Side-chain choices in a minibinder for a bacterial oxidoreductase

The target, a deazaflavin-dependent oxidoreductase of the nitroreductase family: MAMAKLKRALEEVEITVTGRRSGRDRSLLVWFVQEDDRLFLLPLKGTDTEWYRNVLKTPTIRLAAGGAEATATATPTTDPARVSEVVEKFRTKHGADVARYYEKFDAAVEVPLA

The starting minibinder, 70 residues long: MTPLEKLQDFERRMKALIKRPLSKADNASGQAYLQALIDAIAAIKAGRPDMRAVRFLILKSSEFFYEKES

Computed backbone of the complex, before any changes:
Amino acid sequence: MAMAKLKRALEEVEITVTGRRSGRDRSLLVWFVQEDDRLFLLPLKGTDTEWYRNVLKTPTIRLAAGGAEATATATPTTDPARVSEVVEKFRTKHGADVARYYEKFDAAVEVPLA
Amino acid sequence: MTPLEKLQDFERRMKALIKRPLSKADNASGQAYLQALIDAIAAIKAGRPDMRAVRFLILKSSEFFYEKES
Repeated sequence: MAMAKLKRALEEVEITVTGRRSGRDRSLLVWFVQEDDRLFLLPLKGTDTEWYRNVLKTPTIRLAAGGAEATATATPTTDPARVSEVVEKFRTKHGADVARYYEKFDAAVEVPLA
Repeated sequence: MTPLEKLQDFERRMKALIKRPLSKADNASGQAYLQALIDAIAAIKAGRPDMRAVRFLILKSSEFFYEKES
């Protein structure tokens, strides 16, 4: 069942990605921004982030929030212009503290949901 | 789960994690996260949480465990 829209009030989404070395699925909570049928993620340590590196090898991602679930194909990017666009979306939703808490802004992930 | 419940779950898991043999860097990070979790829980219980900091602590804790439990 495709989840076309996550609940707007939620701050975190649980993502599940496939480990690039183990092949096992592992889950974690991350912040996100949703606009229409697209979801955006920022890796906390940029390209050094483990789940981001896993997505590079296996871009299938499962998302869960508010009792809803979706599976999609993630689109990672290191294009500075695209990354900056996602960072601005995060600053709008999650506040000015985004710049304080993220270690690097050299990668982003877009997840088309429908 | 409420933010308080998420923080309490992470506190329990962090206490267990730092009892394991870890690198110096991982132990230092684990101790710092544990203290931040304790402080955030106390602030919520006292009715004076910084909810922006709480939300980000949840995020950072989740990624830390993802890395160490992988």

The binder's third helix lies across target residues R26 to W31 and neighbouring L44, Y101 and Y102. Charged target residues, including E11, E12, K45, D97 and E103, surround this largely hydrophobic patch. All structures and outcomes come from computed models and their scoring, and none has been checked by experiment. Each candidate mutates the reference, the best binder so far, and is compared with it.

1. What happens with L59W and Y66D, given that in helix 3 L59 rests on target V30, W31 and L44, while Y66 lies against target R26, S27, L28, E50 and W51 and hydrogen-bonds to N54? The candidate is far inferior by the score. It cannot be placed reliably on the target. Crowding at 59 or lost ring packing at 66 could be responsible.

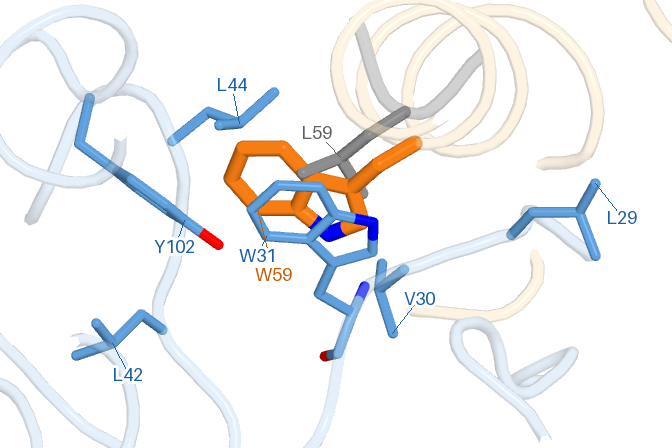
L59W is overlaid on the earlier pose near target V30, W31 and L44, with the old side chain gray, the new orange and target residues blue. In every panel, a dashed line is a polar contact in that particular model; the text follows the consensus of the predictions, so the two can differ.

2. Binder R55, in helix 3, leans on target E11, so what does R55H do? It is predicted to improve binding and joins the reference. Histidine keeps the E11 contact and hydrogen-bonds to target E12, suggesting that a compact polar ring suits this acidic edge. Elsewhere, binder F10, I58 and L59 gain contacts with target L29, E12 and Y102, respectively.

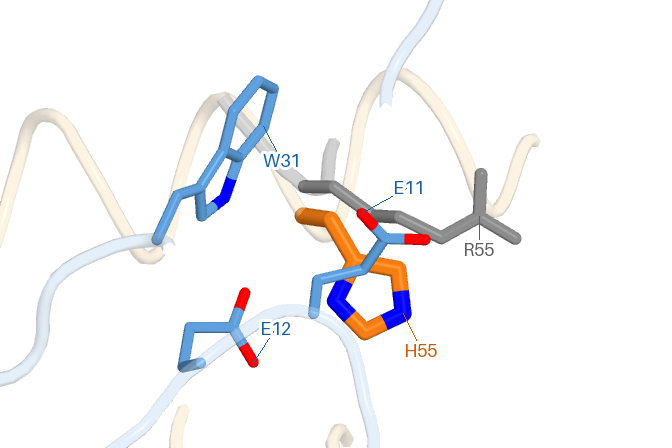
R55H is shown beside target E11, E12 and W31.

3. What about K6I with S62I, where K6 in helix 1 forms a salt bridge with target E12, S62 hydrogen-bonds to the target backbone at L29, and both touch L29? The pair is predicted to impair binding severely, and no dependable complex emerges. Isoleucine's side chain can make neither polar interaction, so either loss may matter.

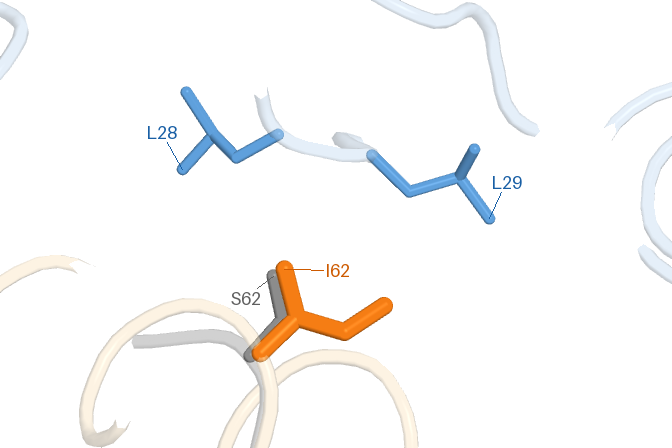
S62I is shown with target L28 and L29.

4. How does F10L fare, replacing a helix 1 ring that sits against target L29? By the score it is far inferior, with no trustworthy placement. The branched leucine may fit poorly here, although the contacts do not explain so large an effect.

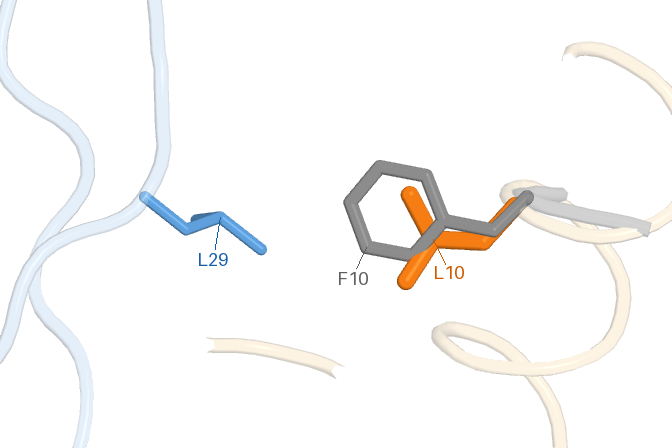
F10L is overlaid on the earlier pose beside target L29.

5. And L59W alone, with the leucine now nestled among target V30, W31, L44 and Y102? This is predicted to impair binding greatly. The binder's position again becomes uncertain, even with Y66 intact. Tryptophan is probably too bulky for this hydrophobic patch.

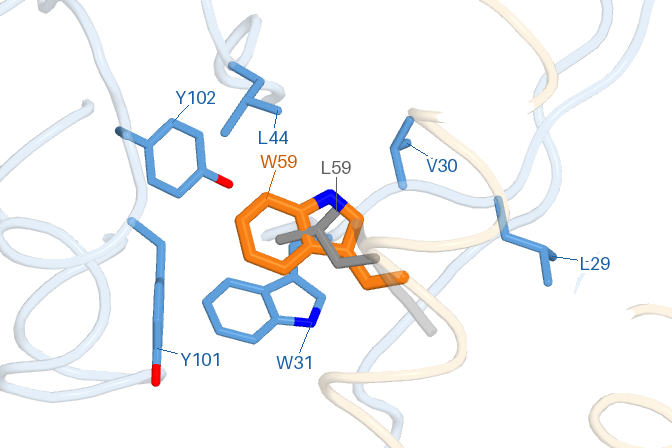
L59W is shown among target V30, W31, L44 and Y102.

6. What follows from S29R and F56G, when S29 in helix 2 has no steady partner and F56 in helix 3 rests on target Y101? The candidate is far superior by the score, and both mutations are carried forward. G56 only grazes target W31 and Y101, binder R29 sits near the like-charged target K45, and binder K60 gains a salt bridge to target E103. Removing the ring may let the helix settle better, but neither mutation can be credited alone.

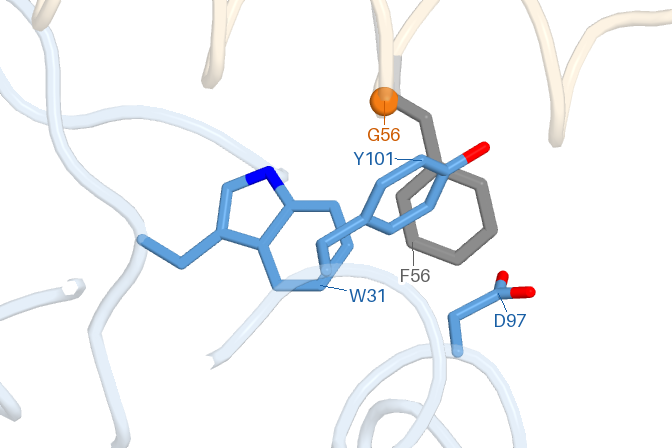
F56G is shown with target W31, D97 and Y101.

7. Binder H55 engages target E11 and E12, and binder E63 lies on target L44, so what comes of H55R with E63D? Together they are predicted to impair binding sharply. R55 touches target W31 and forms salt bridges with E11 and D97, while D63 pairs with target K45. However, binder R52 nears the like-charged target R100, binder F10 leaves target L29, and binder K60 loses its hydrogen bond to the target Y101 backbone. These shifts may outweigh the new salt bridges.

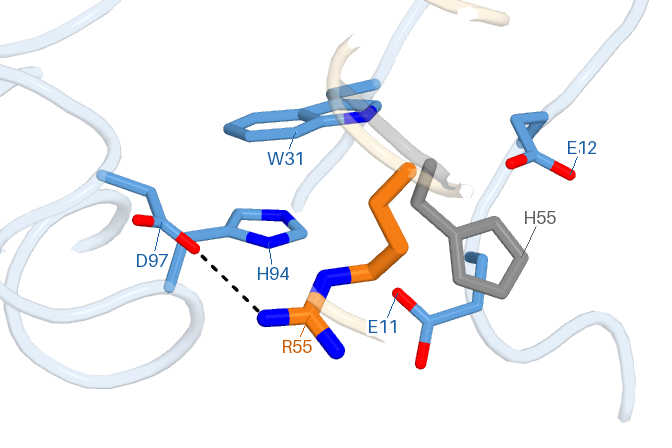
H55R is shown among target E11, E12, W31 and D97.

8. What do F65L in helix 3 and S70T at the chain's end do, where both old residues merely brush target R26? The candidate is superior by the score and becomes the reference. Both new residues touch R26 just as lightly, so the contacts leave the gain unexplained.

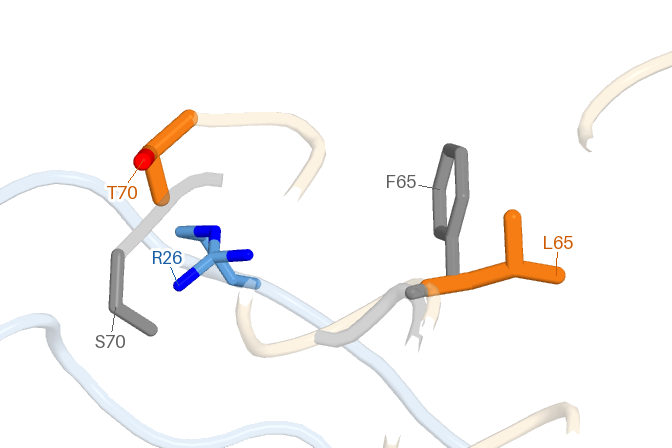
F65L and S70T are shown near target R26, with the old binder overlaid on the new pose.

9. How does K60Q fare, when the lysine touches target L44 and Y101, hydrogen-bonds to the Y101 backbone and pairs with E103? The score is essentially unchanged, and the reference keeps K60. Glutamine retains only the packing against Y101, which suggests that lysine's polar bonds add little net benefit.

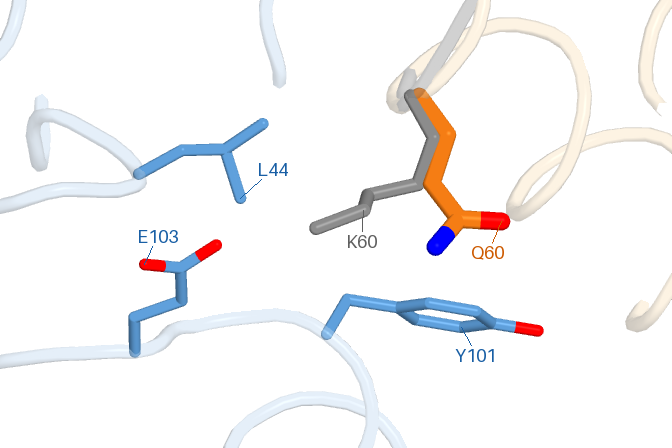
K60Q is shown with target L44, Y101 and E103.

10. What if K60T replaces that same lysine, while I58R replaces an isoleucine lying against target E12? This candidate is far inferior by the score and has no reliable docked arrangement. Arginine may be hard to accommodate despite the nearby acid, or the beta-branched threonine may weaken helix 3.

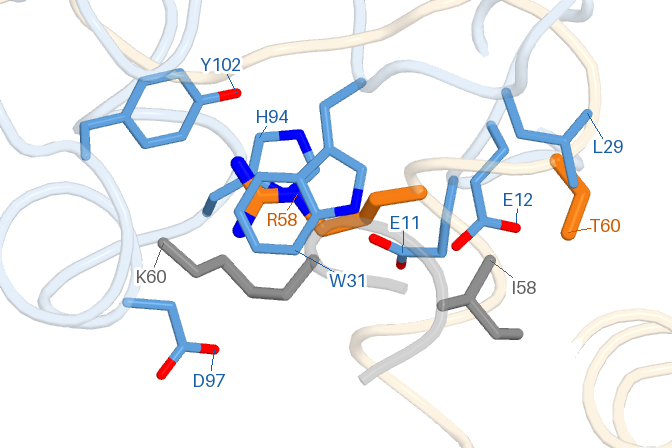
I58R and K60T are overlaid on the earlier pose near target E11, E12, W31 and Y102.

11. What should we expect from A53M and S62W, with A53 skimming target Y101 and S62 bonded to the target backbone at L29? They are predicted to impair binding heavily, leaving the placement unresolved. Tryptophan plausibly cannot fit where serine approaches the strand, though S62 again changes alongside another residue.

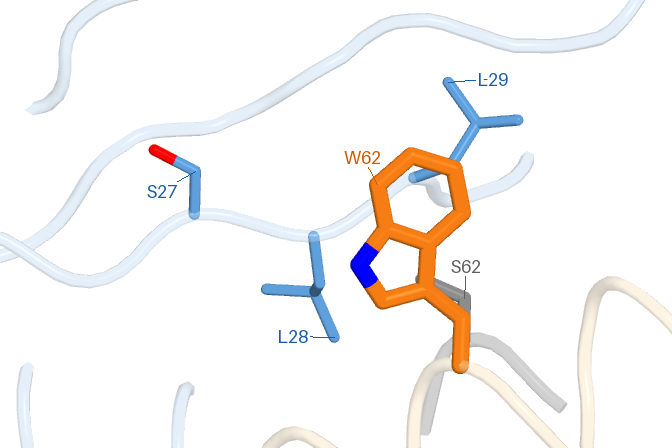
S62W is shown against target S27, L28 and L29.

12. How do L59Y and E63D perform, with L59 in the target's hydrophobic patch and E63 on target L44? The candidate is inferior by the score. Both positions keep their packing partners, and Y59 adds hydrogen bonds to target Y102 and the L42 backbone, but binder K60 loses its salt bridge to target E103. Fitting a larger, more polar side chain at 59 may cost more than those bonds repay, and D63 may contribute.

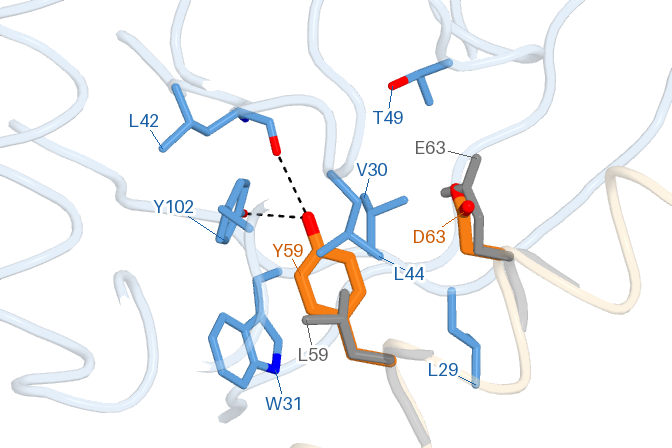
L59Y and E63D are shown with target W31, L42, L44 and Y102.

13. What results from R52V and Y66E, where R52 in helix 3 pairs with target D97 and Y66 spans target R26 to L28, E50, W51 and N54? The mutations are predicted to impair binding. V52 scarcely reaches target D97 and Y101. E66 keeps a backbone hydrogen bond with target R26, adds a salt bridge to it and still touches L28, but gives up the other contacts. A charge pair probably cannot replace the ring's broad packing, though V52 may share the blame.

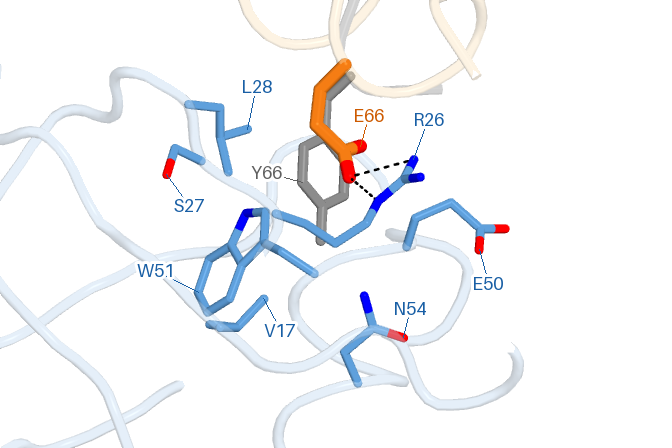
Y66E is shown among target R26, L28, E50, W51 and N54.

14. Binder K6 pairs with target E12 and touches L29, and binder I58 also meets E12, so what do K6M and I58H bring? By the score, the result is inferior. M6 keeps only the L29 contact, H58 touches and hydrogen-bonds to E12, and binder H55 gains a backbone hydrogen bond with target W31. These additions may not make up for the lost salt bridge.

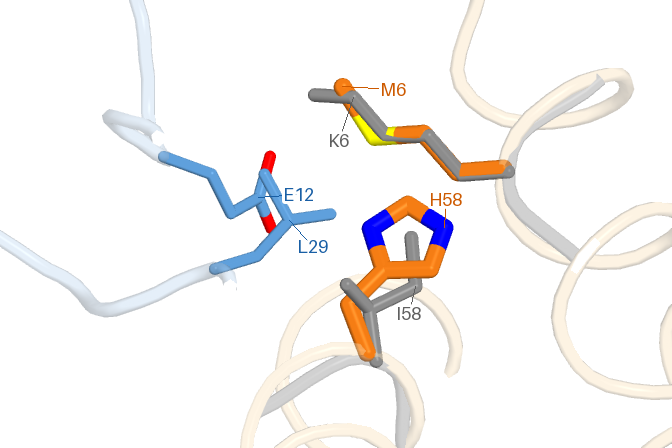
K6M and I58H are shown beside target E12 and L29.

15. What about R52Y with Y66F, replacing the partner of target D97 and removing the hydroxyl that bonds to target N54? Predicted binding stays about level, and the reference stands. Y52 hardly meets target D97 or Y101, while F66 preserves the ring's packing and adds target V17. The ring thus seems to matter more than either the hydroxyl or the D97 salt bridge.

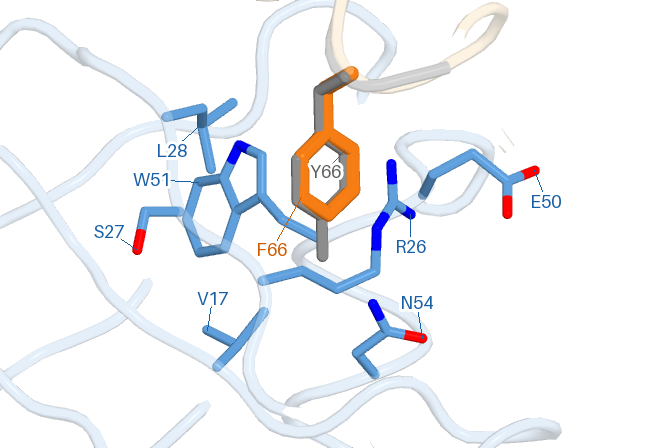
Y66F is shown among target V17, R26, L28, W51 and N54.

16. What does F10M do to the binder's phenylalanine contact with target L29, and to the score? The score hardly moves, so F10 stays. M10 has no steady target partner, but binder I58 now reaches L29 and may compensate. Flexible methionine is perhaps easier to accommodate here than branched leucine.

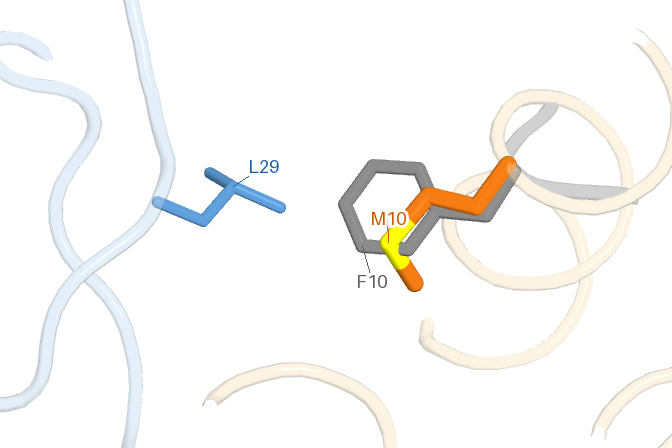
F10M is shown beside target L29.

17. And if F10M comes with H55Y, altering both that L29 contact and the histidine at target E11 and E12? This combination is predicted to impair binding. M10 again lacks a steady partner, and Y55 touches E11 without hydrogen-bonding to E12. Since F10M alone is neutral, H55Y is the likelier cause, possibly through that missing bond.

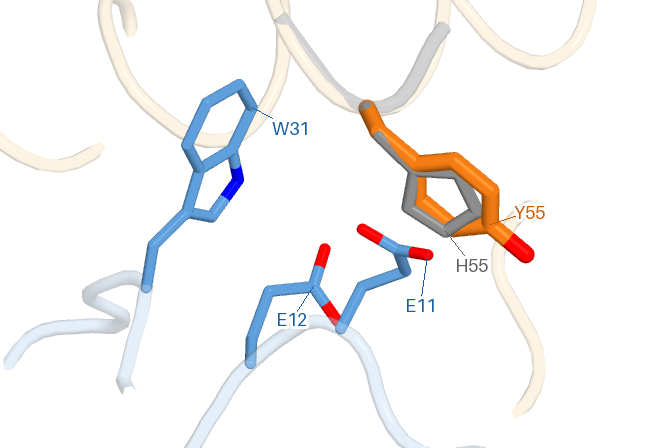
H55Y is shown with target E11, E12 and W31.

18. What happens under R52W and E63K, given that R52 pairs with target D97 and E63 rests on target L44? The candidate is far inferior by the score, and its position on the target is uncertain. Lysine may be repelled by nearby target K45, or tryptophan may crowd the edge of the site.

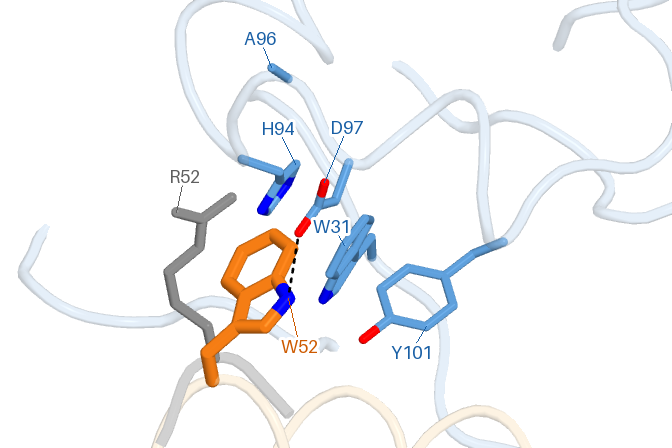
R52W is shown near target H94, A96, D97 and Y101.

The best design is candidate 8, which carries R55H, S29R, F56G, F65L and S70T. It is far superior to the start by the score, and its interface is modelled with confidence.

Its sequence: MTPLEKLQDFERRMKALIKRPLSKADNARGQAYLQALIDAIAAIKAGRPDMRAVHGLILKSSEFLYEKET

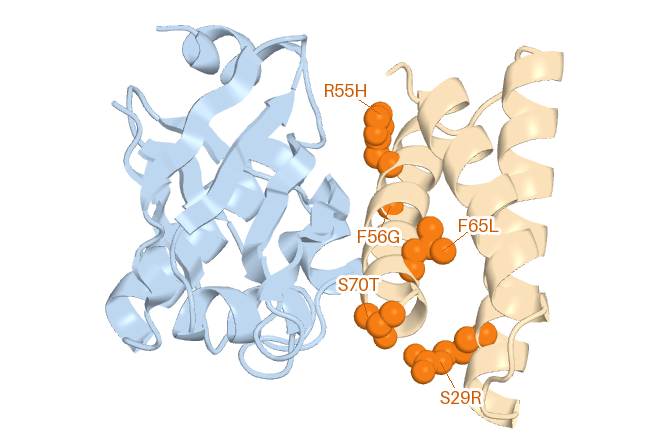
The whole final complex shows the target in pale blue and the binder in pale orange, with side chains that differ from the start as orange spheres.

What, then, does this target want from a binder? The predictions favor a helix with leucine at 59 against target V30, W31, L44 and Y102, histidine at 55 beside target E11 and E12, and an aromatic ring at 66 near target L28 and W51. Paired mutations also suggest keeping a small hydrogen-bonding serine at 62 against the target strand, K6 and I58 by target E12, and E63 on target L44. Glycine at 56 is favored in company with arginine at 29, as is leucine at 65 with threonine at 70. Position 10 accepts phenylalanine or methionine, and the salt bridges from 52 and 60 each appear dispensable.

The predictions disfavor tryptophan at 59 and leucine at 10. With less certainty, they also count against tyrosine at 59, arginine or tyrosine at 55, bulk at 62, aspartate or lysine at 63, and acids at 66. Throughout, a well-fitting side chain appears to be worth more than an extra hydrogen bond or salt bridge.